The target is a plasmid stabilization protein from Sphingomonadaceae.

Target sequence: MRSLRISARAQAQLRKISAYIARESGHRGLADAFRRRLVQKGRRLASFPGTLGTARTDLGPDIRSTPVANYILIFRYTADTVDVLAVLHASCDTIAHFEAG

Starting binder, a nanobody numbered sequentially along its chain: QVQLQESGGGLVQAGGSLRLSCAVSGSISDLVYMGWYRQAPGKQREFVASIDTDGIIEYRDSVKGRFTISRDNAKNTVYLQMNSLKPEDTAVYYCNAAEFGTGSRSPVIQYWGQGTQVTVSS

The two are predicted to dock like this:
């Protein structure tokens, strides 16, 4: 079973998304629910003995993606980990935003 | 679309109890969050209690131990049982629900009821 790792970039993106949800909803609990859903998705990716998600060779070797609500989780598998590299809005130009950092 | 209708408000003496109900209708399968807020005259609307689809419940500190949120899925109804009521609990109570948005719309879509008045006399 692999462990889940979330990159500093992805953590920063998730913090911005959570802050936006809390501000727009007026409620911290809804932002917490989104964070939990994302972490749960990551844990399912890590616990699966094979590979999940959509291959994203347009973003780089071994890059994959999977949706979480109206966001896209960009990640890769290693032997021992699932590395979450980015969390981007589903309507954005994924290549441009992923490459810009 | 989702519609929320509160009921169960009223006038009660301090120390008493009330049970608020929120009937939920429409396309409810995508809701991720339901809760209660309140607003006293001249004050900001404040969080009271919530329950999410994972069963996680949260309360405002000042109501913990006195208020209980619950859900009856068969009736599509969320309840707020309010015990040991105090004059400071006097407010309009609003039912709230939310779902995550899609596409270029806001990341969340919220629904609000019209509110029900709770008045606690000393």
């Amino acid at each position: 079973m692999r462990s889940l790792r979330i990159s500093a970039r992805a953590q920063a993106q998730l913090r911005k998304i959570s802050a936006y949800i809390a501000r727009e909803s007026g409620h911290r609990g809804l932002a917490d629910a989104f964070r939990r859903r994302l972490v749960q998705k990551g844990r399912r990716l890590a616990s699966f003995p094979g590979t999940l998600g959509t291959a994203r060779t347009d973003l780089g070797p071994d890059i994959r993606s999977t949706p979480v609500a109206n966001y896209i989780l960009i990640f890769r598998y290693t032997a021992d980990t699932v590395d979450v590299l980015a969390v981007l809005h589903a309507s954005c130009d994924t290549i441009a935003h992923f490459e810009a950092g | 679309q989702v519609q929320l209708q509160e009921s169960g408000g009223g006038l009660v003496q301090a120390g008493g109890s009330l049970r608020l109900s929120c009937a939920v209708s429409g396309s409810i399968s995508d809701l991720v969050y339901m809760g209660w807020y309140r607003q006293a005259p001249g004050k900001q609307r404040e969080f009271v209690a919530s329950i999410d689809t994972d069963g996680i419940i949260e309360y405002r500190d000042s109501v913990k131990g006195r208020f209980t949120i619950s859900r009856d899925n068969a009736k599509n109804t969320v309840y707020l049982q309010m015990n040991s009521l105090k004059p400071e609990d006097t407010a309009v109570y609003y039912c709230n629900a939310a779902e995550f948005g899609t596409g270029s719309r806001s990341p969340v879509i919220q629904y609000w009821g019209q509110g029900t008045q709770v008045t606690v006399s000393s």

All structures here, and all judgements of whether a swap helps, harms or preserves binding, are computed rather than measured.

## Variant 1

Q: The binder's Tyr33 hydrogen-bonds to target His27 and lies against Gly29 and Leu30. Its Phe100 meets target Ala33, Phe34, Arg37 and Ala69, its Gly101 backbone bonds to Asn70, and its Val108 touches Ile21. In what direction, if any, would swapping tyrosine 33 to phenylalanine, phenylalanine 100 to isoleucine, glycine 101 to aspartate and valine 108 to tyrosine move predicted binding?

A: Downward. No reliable bound structure emerges, and the loss cannot be assigned to any one swap. The starting sequence remains the working design.

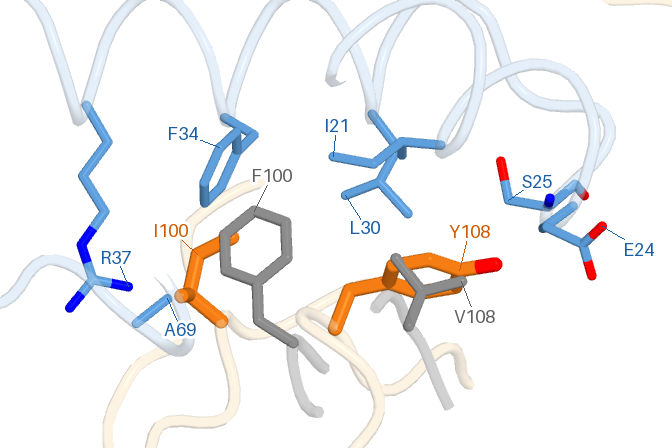
Phenylalanine 100 to isoleucine and valine 108 to tyrosine, with old side chains gray, new ones orange, and target residues including Ile21, Phe34 and Arg37 blue. Dashes in these pictures mark polar contacts in a single prediction; the text follows the consensus of the predictions, so the two can differ.

## Variant 2

Q: Ser104, in the binder's CDR3 loop, grazes target His89 and Ser91. Would you expect serine 104 to glycine to destabilise the complex?

A: No, predicted stability stays about the same, although the variant's placement is uncertain. The serine side chain probably contributes little. The swap is not kept.

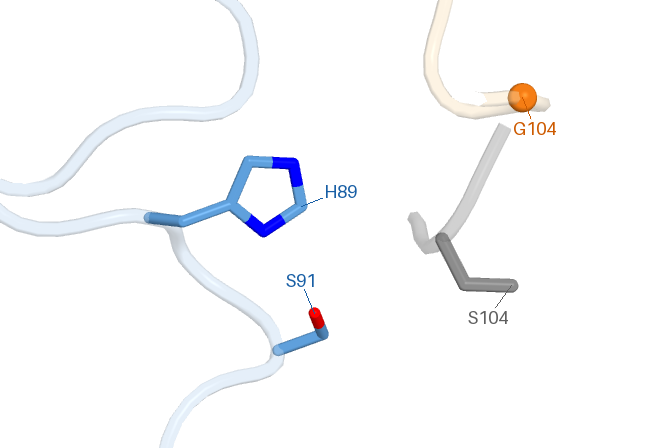
Serine 104 to glycine, laid onto the earlier design's pose, beside target His89 and Ser91.

## Variant 3

Q: Glu58, in the binder's CDR2 loop, sits near target Asp32, and both are negatively charged. Does glutamate 58 to histidine weaken or strengthen the modelled association?

A: It strengthens it. His58 only brushes target Gly29 and Asp32, so relief of charge repulsion is the likely benefit. Elsewhere, binder Tyr37 replaces Gln110 in hydrogen-bonding to the backbone of target Ser25. This becomes the working design.

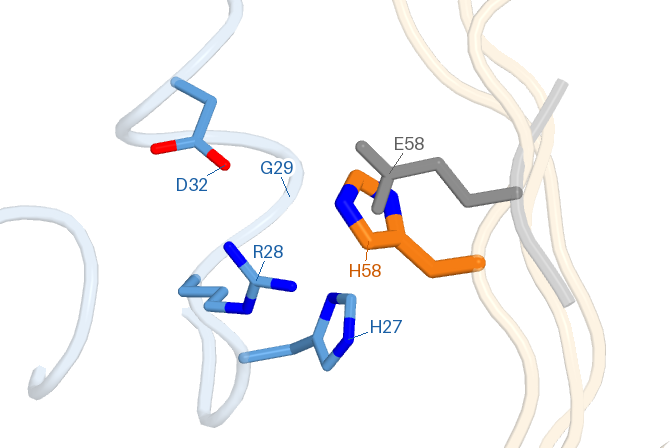
Glutamate 58 to histidine, with target His27, Arg28, Gly29 and Asp32.

## Variant 4

Q: Binder Ser50, also in CDR2, just reaches target His27. If the serine 50 to asparagine variant were made, would it lose grip on the target?

A: Yes, its grip is predicted to loosen greatly, and Ser50 stays. There is no dependable structure to explain why, but the larger amide may lack room among its present neighbours.

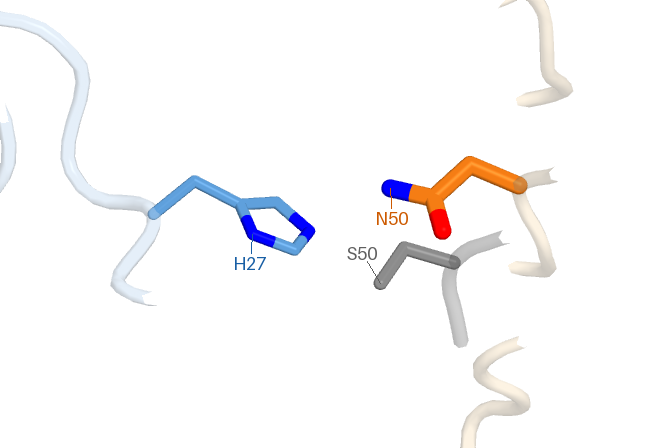
Serine 50 to asparagine, beside target His27.

## Variant 5

Q: Binder Tyr33 now rests against target Gly29 and Leu30, and binder Ile56 against Arg36. The binder's Phe100 covers the patch around target Phe34, while its Gly101 bonds backbone to backbone with Asn70. Does combining tyrosine 33 to leucine, isoleucine 56 to leucine, phenylalanine 100 to tryptophan and glycine 101 to alanine enhance binding?

A: No, it reduces predicted binding, and the set is dropped. All the replacements are hydrophobic, which hints that shape matters too, but without a trustworthy pose the cause is unresolved.

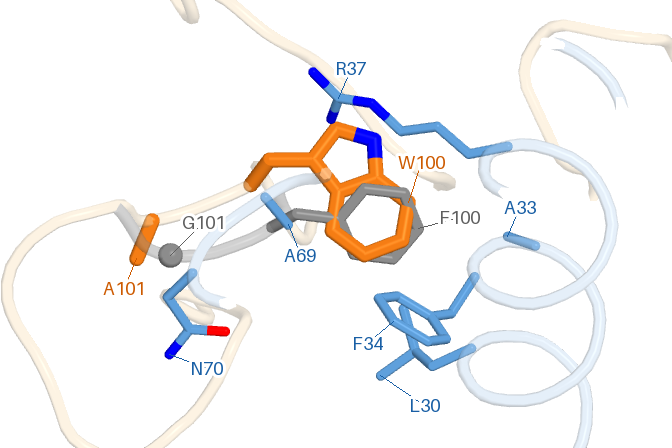
Phenylalanine 100 to tryptophan and glycine 101 to alanine, near target Phe34, Arg37 and Asn70.

## Variant 6

Q: Binder His58 skims target Gly29 and Asp32, the backbones of binder Gly101 and Ser106 bond to target Asn70, and binder Ile109 has no lasting contact. Which way, if any, would histidine 58 to aspartate, glycine 101 to leucine, serine 106 to phenylalanine and isoleucine 109 to lysine move computed binding?

A: Downward, so none is kept. The bound arrangement is unclear. Restoring a negative charge near target Asp32 could hurt, as could crowding the loop beside Asn70.

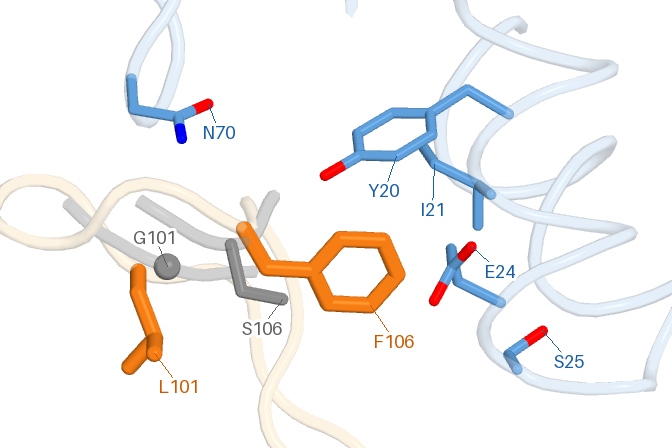
Serine 106 to phenylalanine and glycine 101 to leucine, near target Tyr20, Ile21 and Asn70.

## Variant 7

Q: Val32, in the binder's CDR1 loop, lightly touches target Leu30 and Arg37. Would you expect valine 32 to aspartate to destabilise the complex?

A: Yes, the complex is predicted to be strongly destabilised, with no settled pose. Aspartate might seem a partner for Arg37, but stripping water from a charge beside hydrophobic Leu30 may cost more than that pairing offers. Val32 stays.

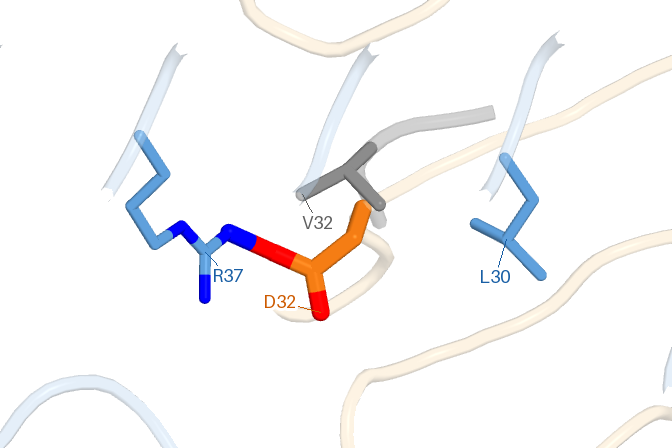
Valine 32 to aspartate, with target Leu30 and Arg37.

## Variant 8

Q: Binder Phe100 lies against Ala33, Phe34 and Arg37 on a target helix, and Ala69 on a target loop. Does phenylalanine 100 to tryptophan alone weaken or strengthen the association?

A: It weakens the predicted association and is discarded. The new contacts cannot be placed reliably, but tryptophan's double ring may be too large for a site that accommodates a single ring.

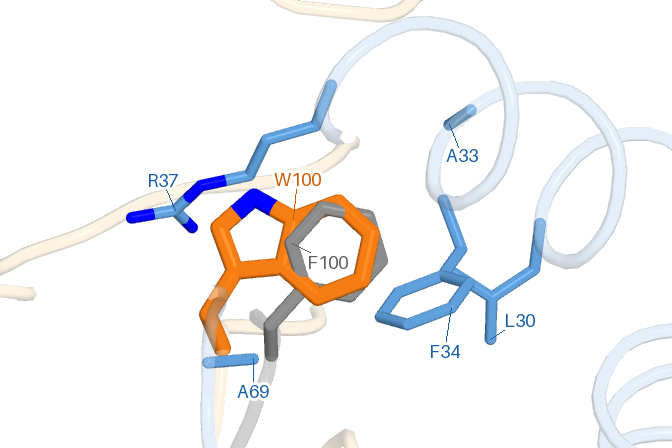
Phenylalanine 100 to tryptophan, among target Leu30, Ala33, Phe34, Arg37 and Ala69.

## Variant 9

Q: Swapping phenylalanine 100 to glycine removes the binder's ring from that same patch. Would this variant lose grip on the target?

A: Yes, its modelled grip loosens sharply, and no clear pose remains. Glycine presumably leaves the nonpolar surface uncovered. Together with the tryptophan result, this suggests a need for hydrophobic bulk of a particular size. Phe100 stays.

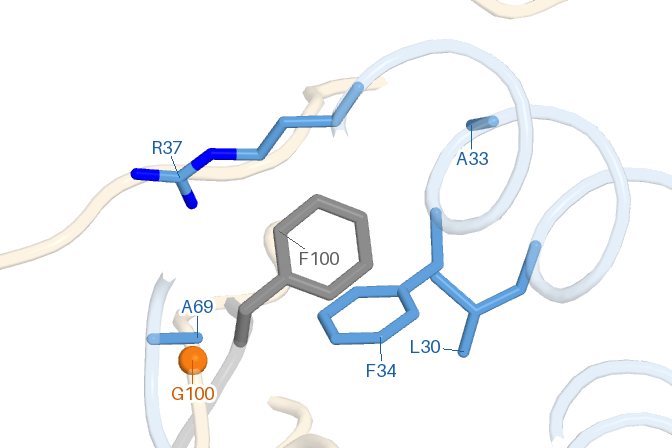
Phenylalanine 100 to glycine, among target Leu30, Ala33, Phe34, Arg37 and Ala69.

## Variant 10

Q: Binder Tyr33 leans on target Gly29 and Leu30. The binder's Thr53 and Glu99 make no consistent contact, and its Ser104 grazes target His89. Does combining tyrosine 33 to glycine, threonine 53 to serine, glutamate 99 to arginine and serine 104 to glycine enhance binding?

A: Yes, it enhances predicted binding, and all four enter the working design. Gly33 scarcely reaches target Leu30, Ser53 and Arg99 have no steady target partner, and the Gly104 backbone bonds to target Asn70. Binder His58 settles against target Gly29, while Phe100 loses target Ala69.

Removing the tyrosine may let the surfaces sit closer, and Gly104 may help the loop turn toward Asn70. No swap can take sole credit, however, and Gly104 alone is neutral in variant 2.

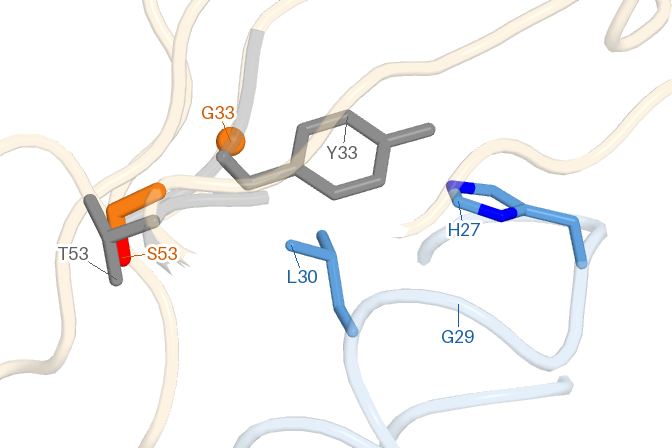
Tyrosine 33 to glycine and threonine 53 to serine, with target His27, Gly29 and Leu30.

## Variant 11

Q: The methyl group of binder Ala98, at the base of CDR3, meets target Leu30. In what direction, if any, would alanine 98 to leucine move predicted binding?

A: Steeply downward, so Ala98 stays. No convincing complex is modelled. Alanine probably fills the available space already, so a longer side chain would push the target away despite its suitable hydrophobic chemistry.

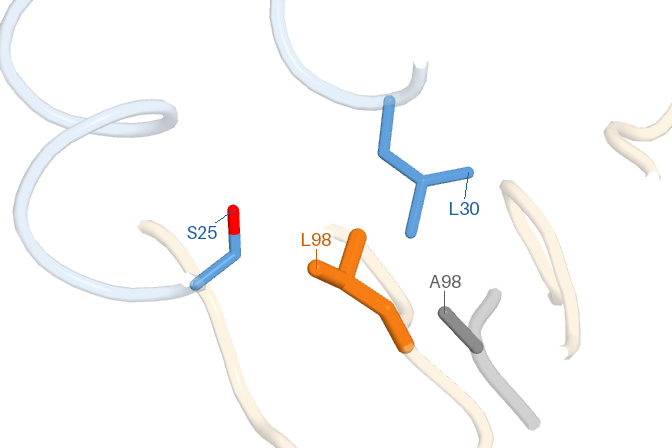
Alanine 98 to leucine, beside target Ser25 and Leu30.

## Variant 12

Q: The binder's Ser50 brushes target His27, its Asp52 forms a salt bridge with Arg36, its Ala98 meets Leu30, and its Gly101 bonds to the Asn70 backbone. Would you expect serine 50 to glycine, aspartate 52 to glycine, alanine 98 to isoleucine and glycine 101 to alanine to destabilise the complex?

A: Yes, the modelled complex is less stable, and the set is dropped. Ile98 and Ala101 preserve the old contacts, but neither new glycine engages the target, and binder Tyr37 loses a hydrogen bond to target His27. Binder Val32, Phe100 and Gln110 gain contacts with target Leu30, Ala69 and Glu24, respectively. The lost salt bridge may outweigh these gains, though its effect is not isolated.

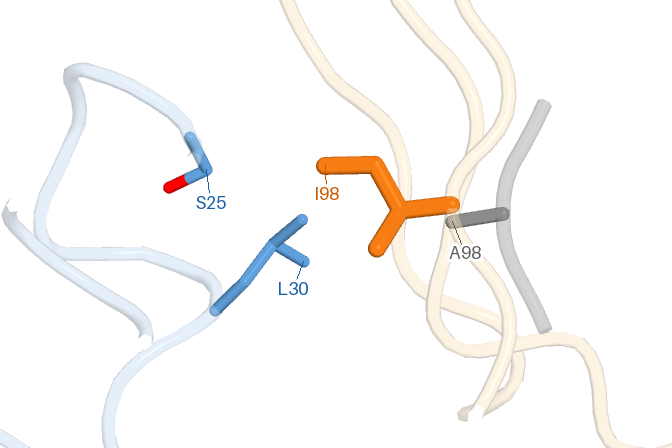
Alanine 98 to isoleucine, beside target Ser25 and Leu30.

## Variant 13

Q: Binder Arg105 hydrogen-bonds through its backbone to target His89. Does arginine 105 to lysine weaken or strengthen the association?

A: It is predicted to do neither, and Arg105 stays. Lysine keeps both the positive charge and the backbone bond, which probably explains the tolerance. Binder Phe100 regains target Ala69, while binder Gly103 loses its backbone bond to Asn70.

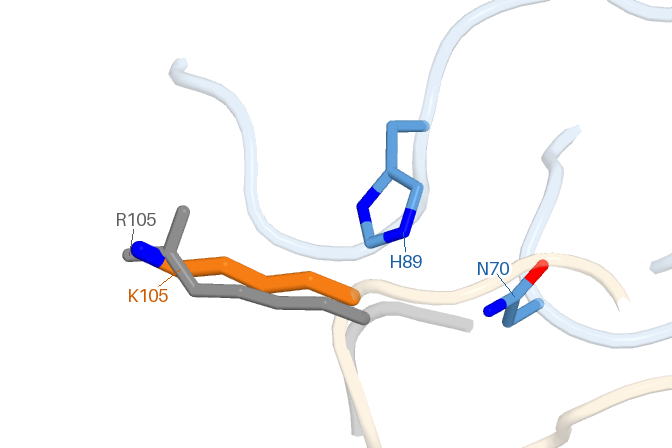
Arginine 105 to lysine, with target Asn70 and His89.

## Variant 14

Q: Binder Gly101 shares a backbone-to-backbone hydrogen bond with target Asn70. If the glycine 101 to phenylalanine variant were made, would it lose grip?

A: Yes, its computed grip loosens, so Gly101 stays. Phe101 only skims target Ala69 and Asn70, and both it and binder Gly103 lack the earlier bonds to Asn70. Binder Tyr37 also loses its close fit against target Ser25. New contacts from binder Phe100 and Thr102 to Ala69, and from the Arg105 backbone to Asn70, apparently fail to compensate. The ring likely prevents the close backbone approach that glycine allows.

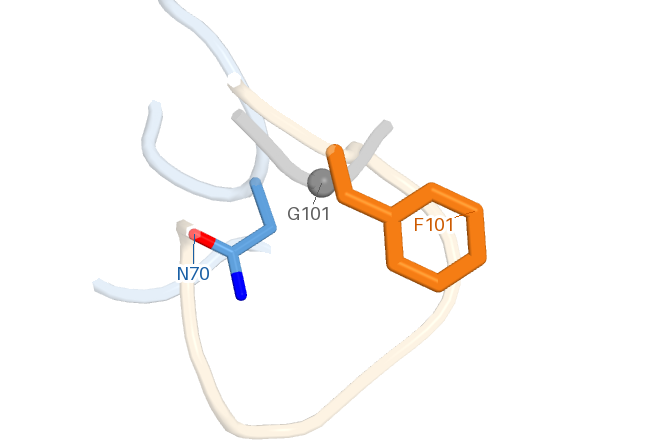
Glycine 101 to phenylalanine, beside target Asn70.

## Variant 15

Q: Pro107, in the binder's CDR3, nestles against Tyr20 and Ile21 on a target helix. Does proline 107 to phenylalanine enhance binding?

A: No, it greatly reduces predicted binding and is not kept. Phe107 retains target Tyr20 and reaches Tyr71 and His89, but leaves Ile21. Binder Arg105 loses its backbone bond to His89, although Phe100 gains target Ala69 and Gly101 gains a bond to Asn70. Proline's compact, rigid ring probably both fits the helix and holds the loop in shape.

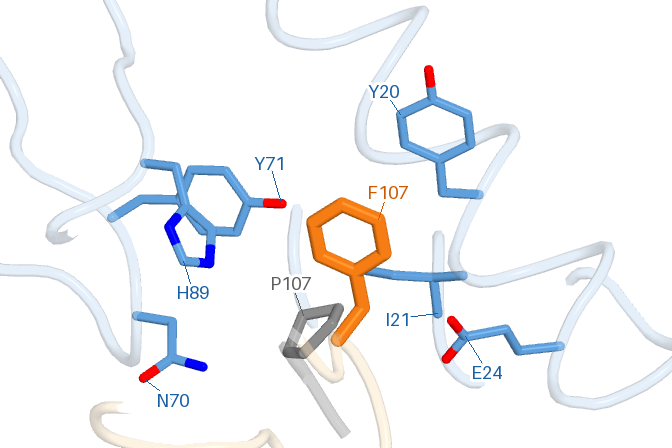
Proline 107 to phenylalanine, near target Tyr20, Ile21, Tyr71 and His89.

## Variant 16

Q: Binder Ser50 still makes only glancing contact with target His27. In what direction, if any, would serine 50 to asparagine move predicted binding in the present working design?

A: Upward, and the swap is kept. Asn50 now fits against His27, although binder Tyr37 loses its hydrogen bond to that residue and binder Ile56 leaves target Arg36.

The same swap does badly in variant 4, and the two backgrounds differ only by the swaps of variant 10. Plausibly, removing binder Tyr33 from this part of the interface makes room for asparagine. A swap's value can depend on its neighbours.

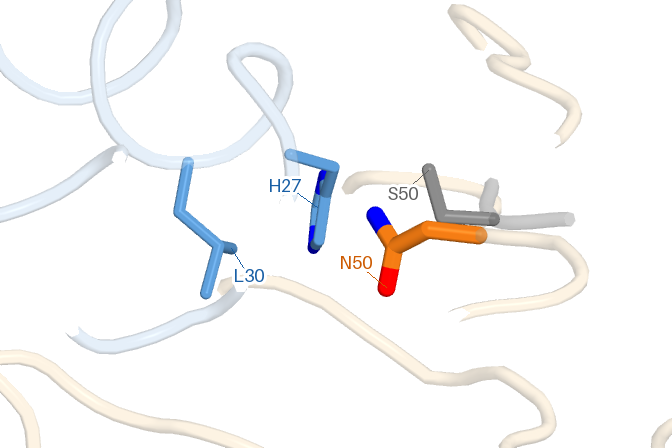
Serine 50 to asparagine, with target His27 and Leu30.

## Variant 17

Q: Binder Asp52 forms a salt bridge with target Arg36. Would you expect aspartate 52 to glutamate to destabilise the complex?

A: Yes, predicted stability falls, and Asp52 stays. Glu52 keeps the bridge, but nearby binder Asp54 loses its own bridge to Arg36. The extra methylene group likely disturbs a geometry in which both acids share the arginine.

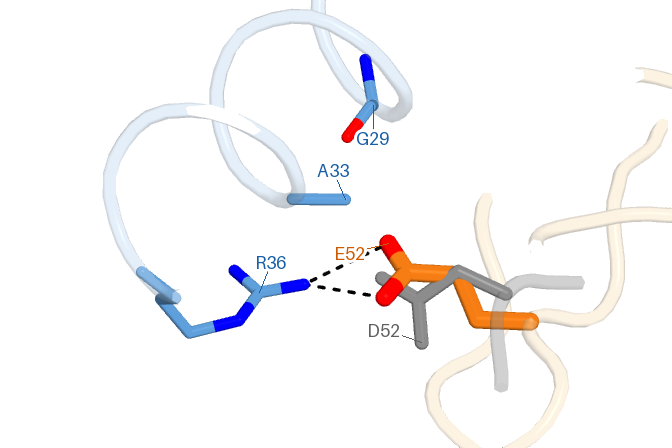
Aspartate 52 to glutamate, with target Gly29, Ala33 and Arg36.

## Variant 18

Q: Binder Asn50 rests against target His27. Does asparagine 50 to isoleucine weaken or strengthen the association?

A: It greatly weakens the modelled association, so Asn50 stays. No reliable pose shows why, but a branched, nonpolar side chain may suit the space beside histidine less well than a flat, polar amide.

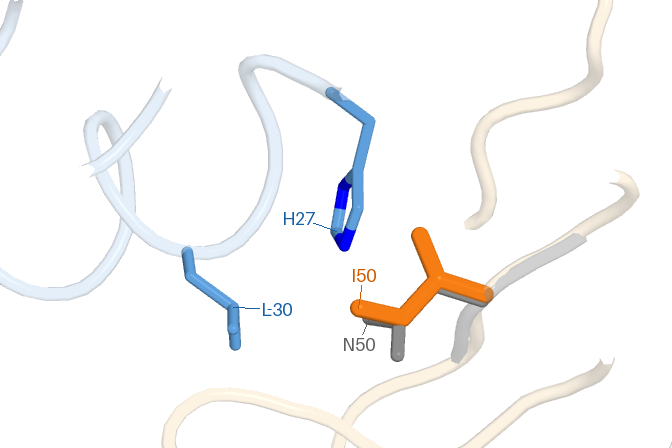
Asparagine 50 to isoleucine, laid onto the earlier design's pose, near target His27 and Leu30.

## What the target wants

The best design overall is variant 16: QVQLQESGGGLVQAGGSLRLSCAVSGSISDLVGMGWYRQAPGKQREFVANIDSDGIIHYRDSVKGRFTISRDNAKNTVYLQMNSLKPEDTAVYYCNAARFGTGGRSPVIQYWGQGTQVTVSS

It carries Gly33, Asn50, Ser53, His58, Arg99 and Gly104. It is predicted to bind far better than the starting design, with moderate confidence in the modelled interface.

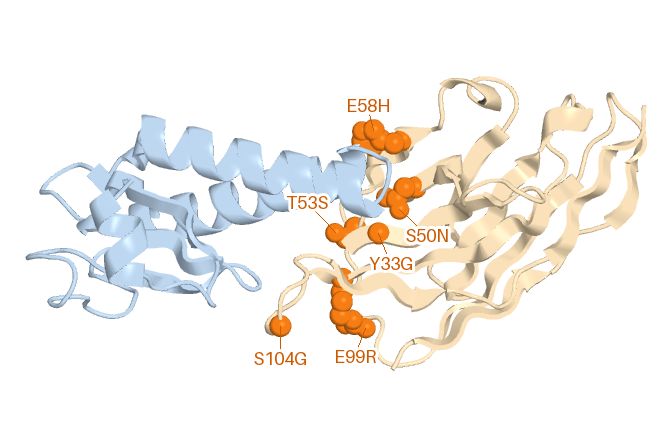
The whole final complex, with the target pale blue, the binder pale orange and side chains that differ from the start as orange spheres.

The predictions favor closely sized hydrophobic residues in the binder's CDR3: small Ala98 against target Leu30, aromatic Phe100 against Ala33, Phe34 and Arg37, and compact Pro107 against Tyr20 and Ile21, with binder Val108 alongside. The intervening loop holds target Asn70 and His89 through its backbone, with glycine preferred at binder position 101.

Elsewhere they favor short acids, binder Asp52 and Asp54, around target Arg36, and histidine over an acid at binder position 58, near target Asp32. Framework residues Tyr37 and Phe47 meet target Ser25 and His27. Binder Asn50 also suits His27, but only in the background that includes Gly33.

The predictions argue against added bulk at binder positions 98, 101 and 107, resizing Phe100, lengthening Asp52, aspartate at 32 and isoleucine at 50.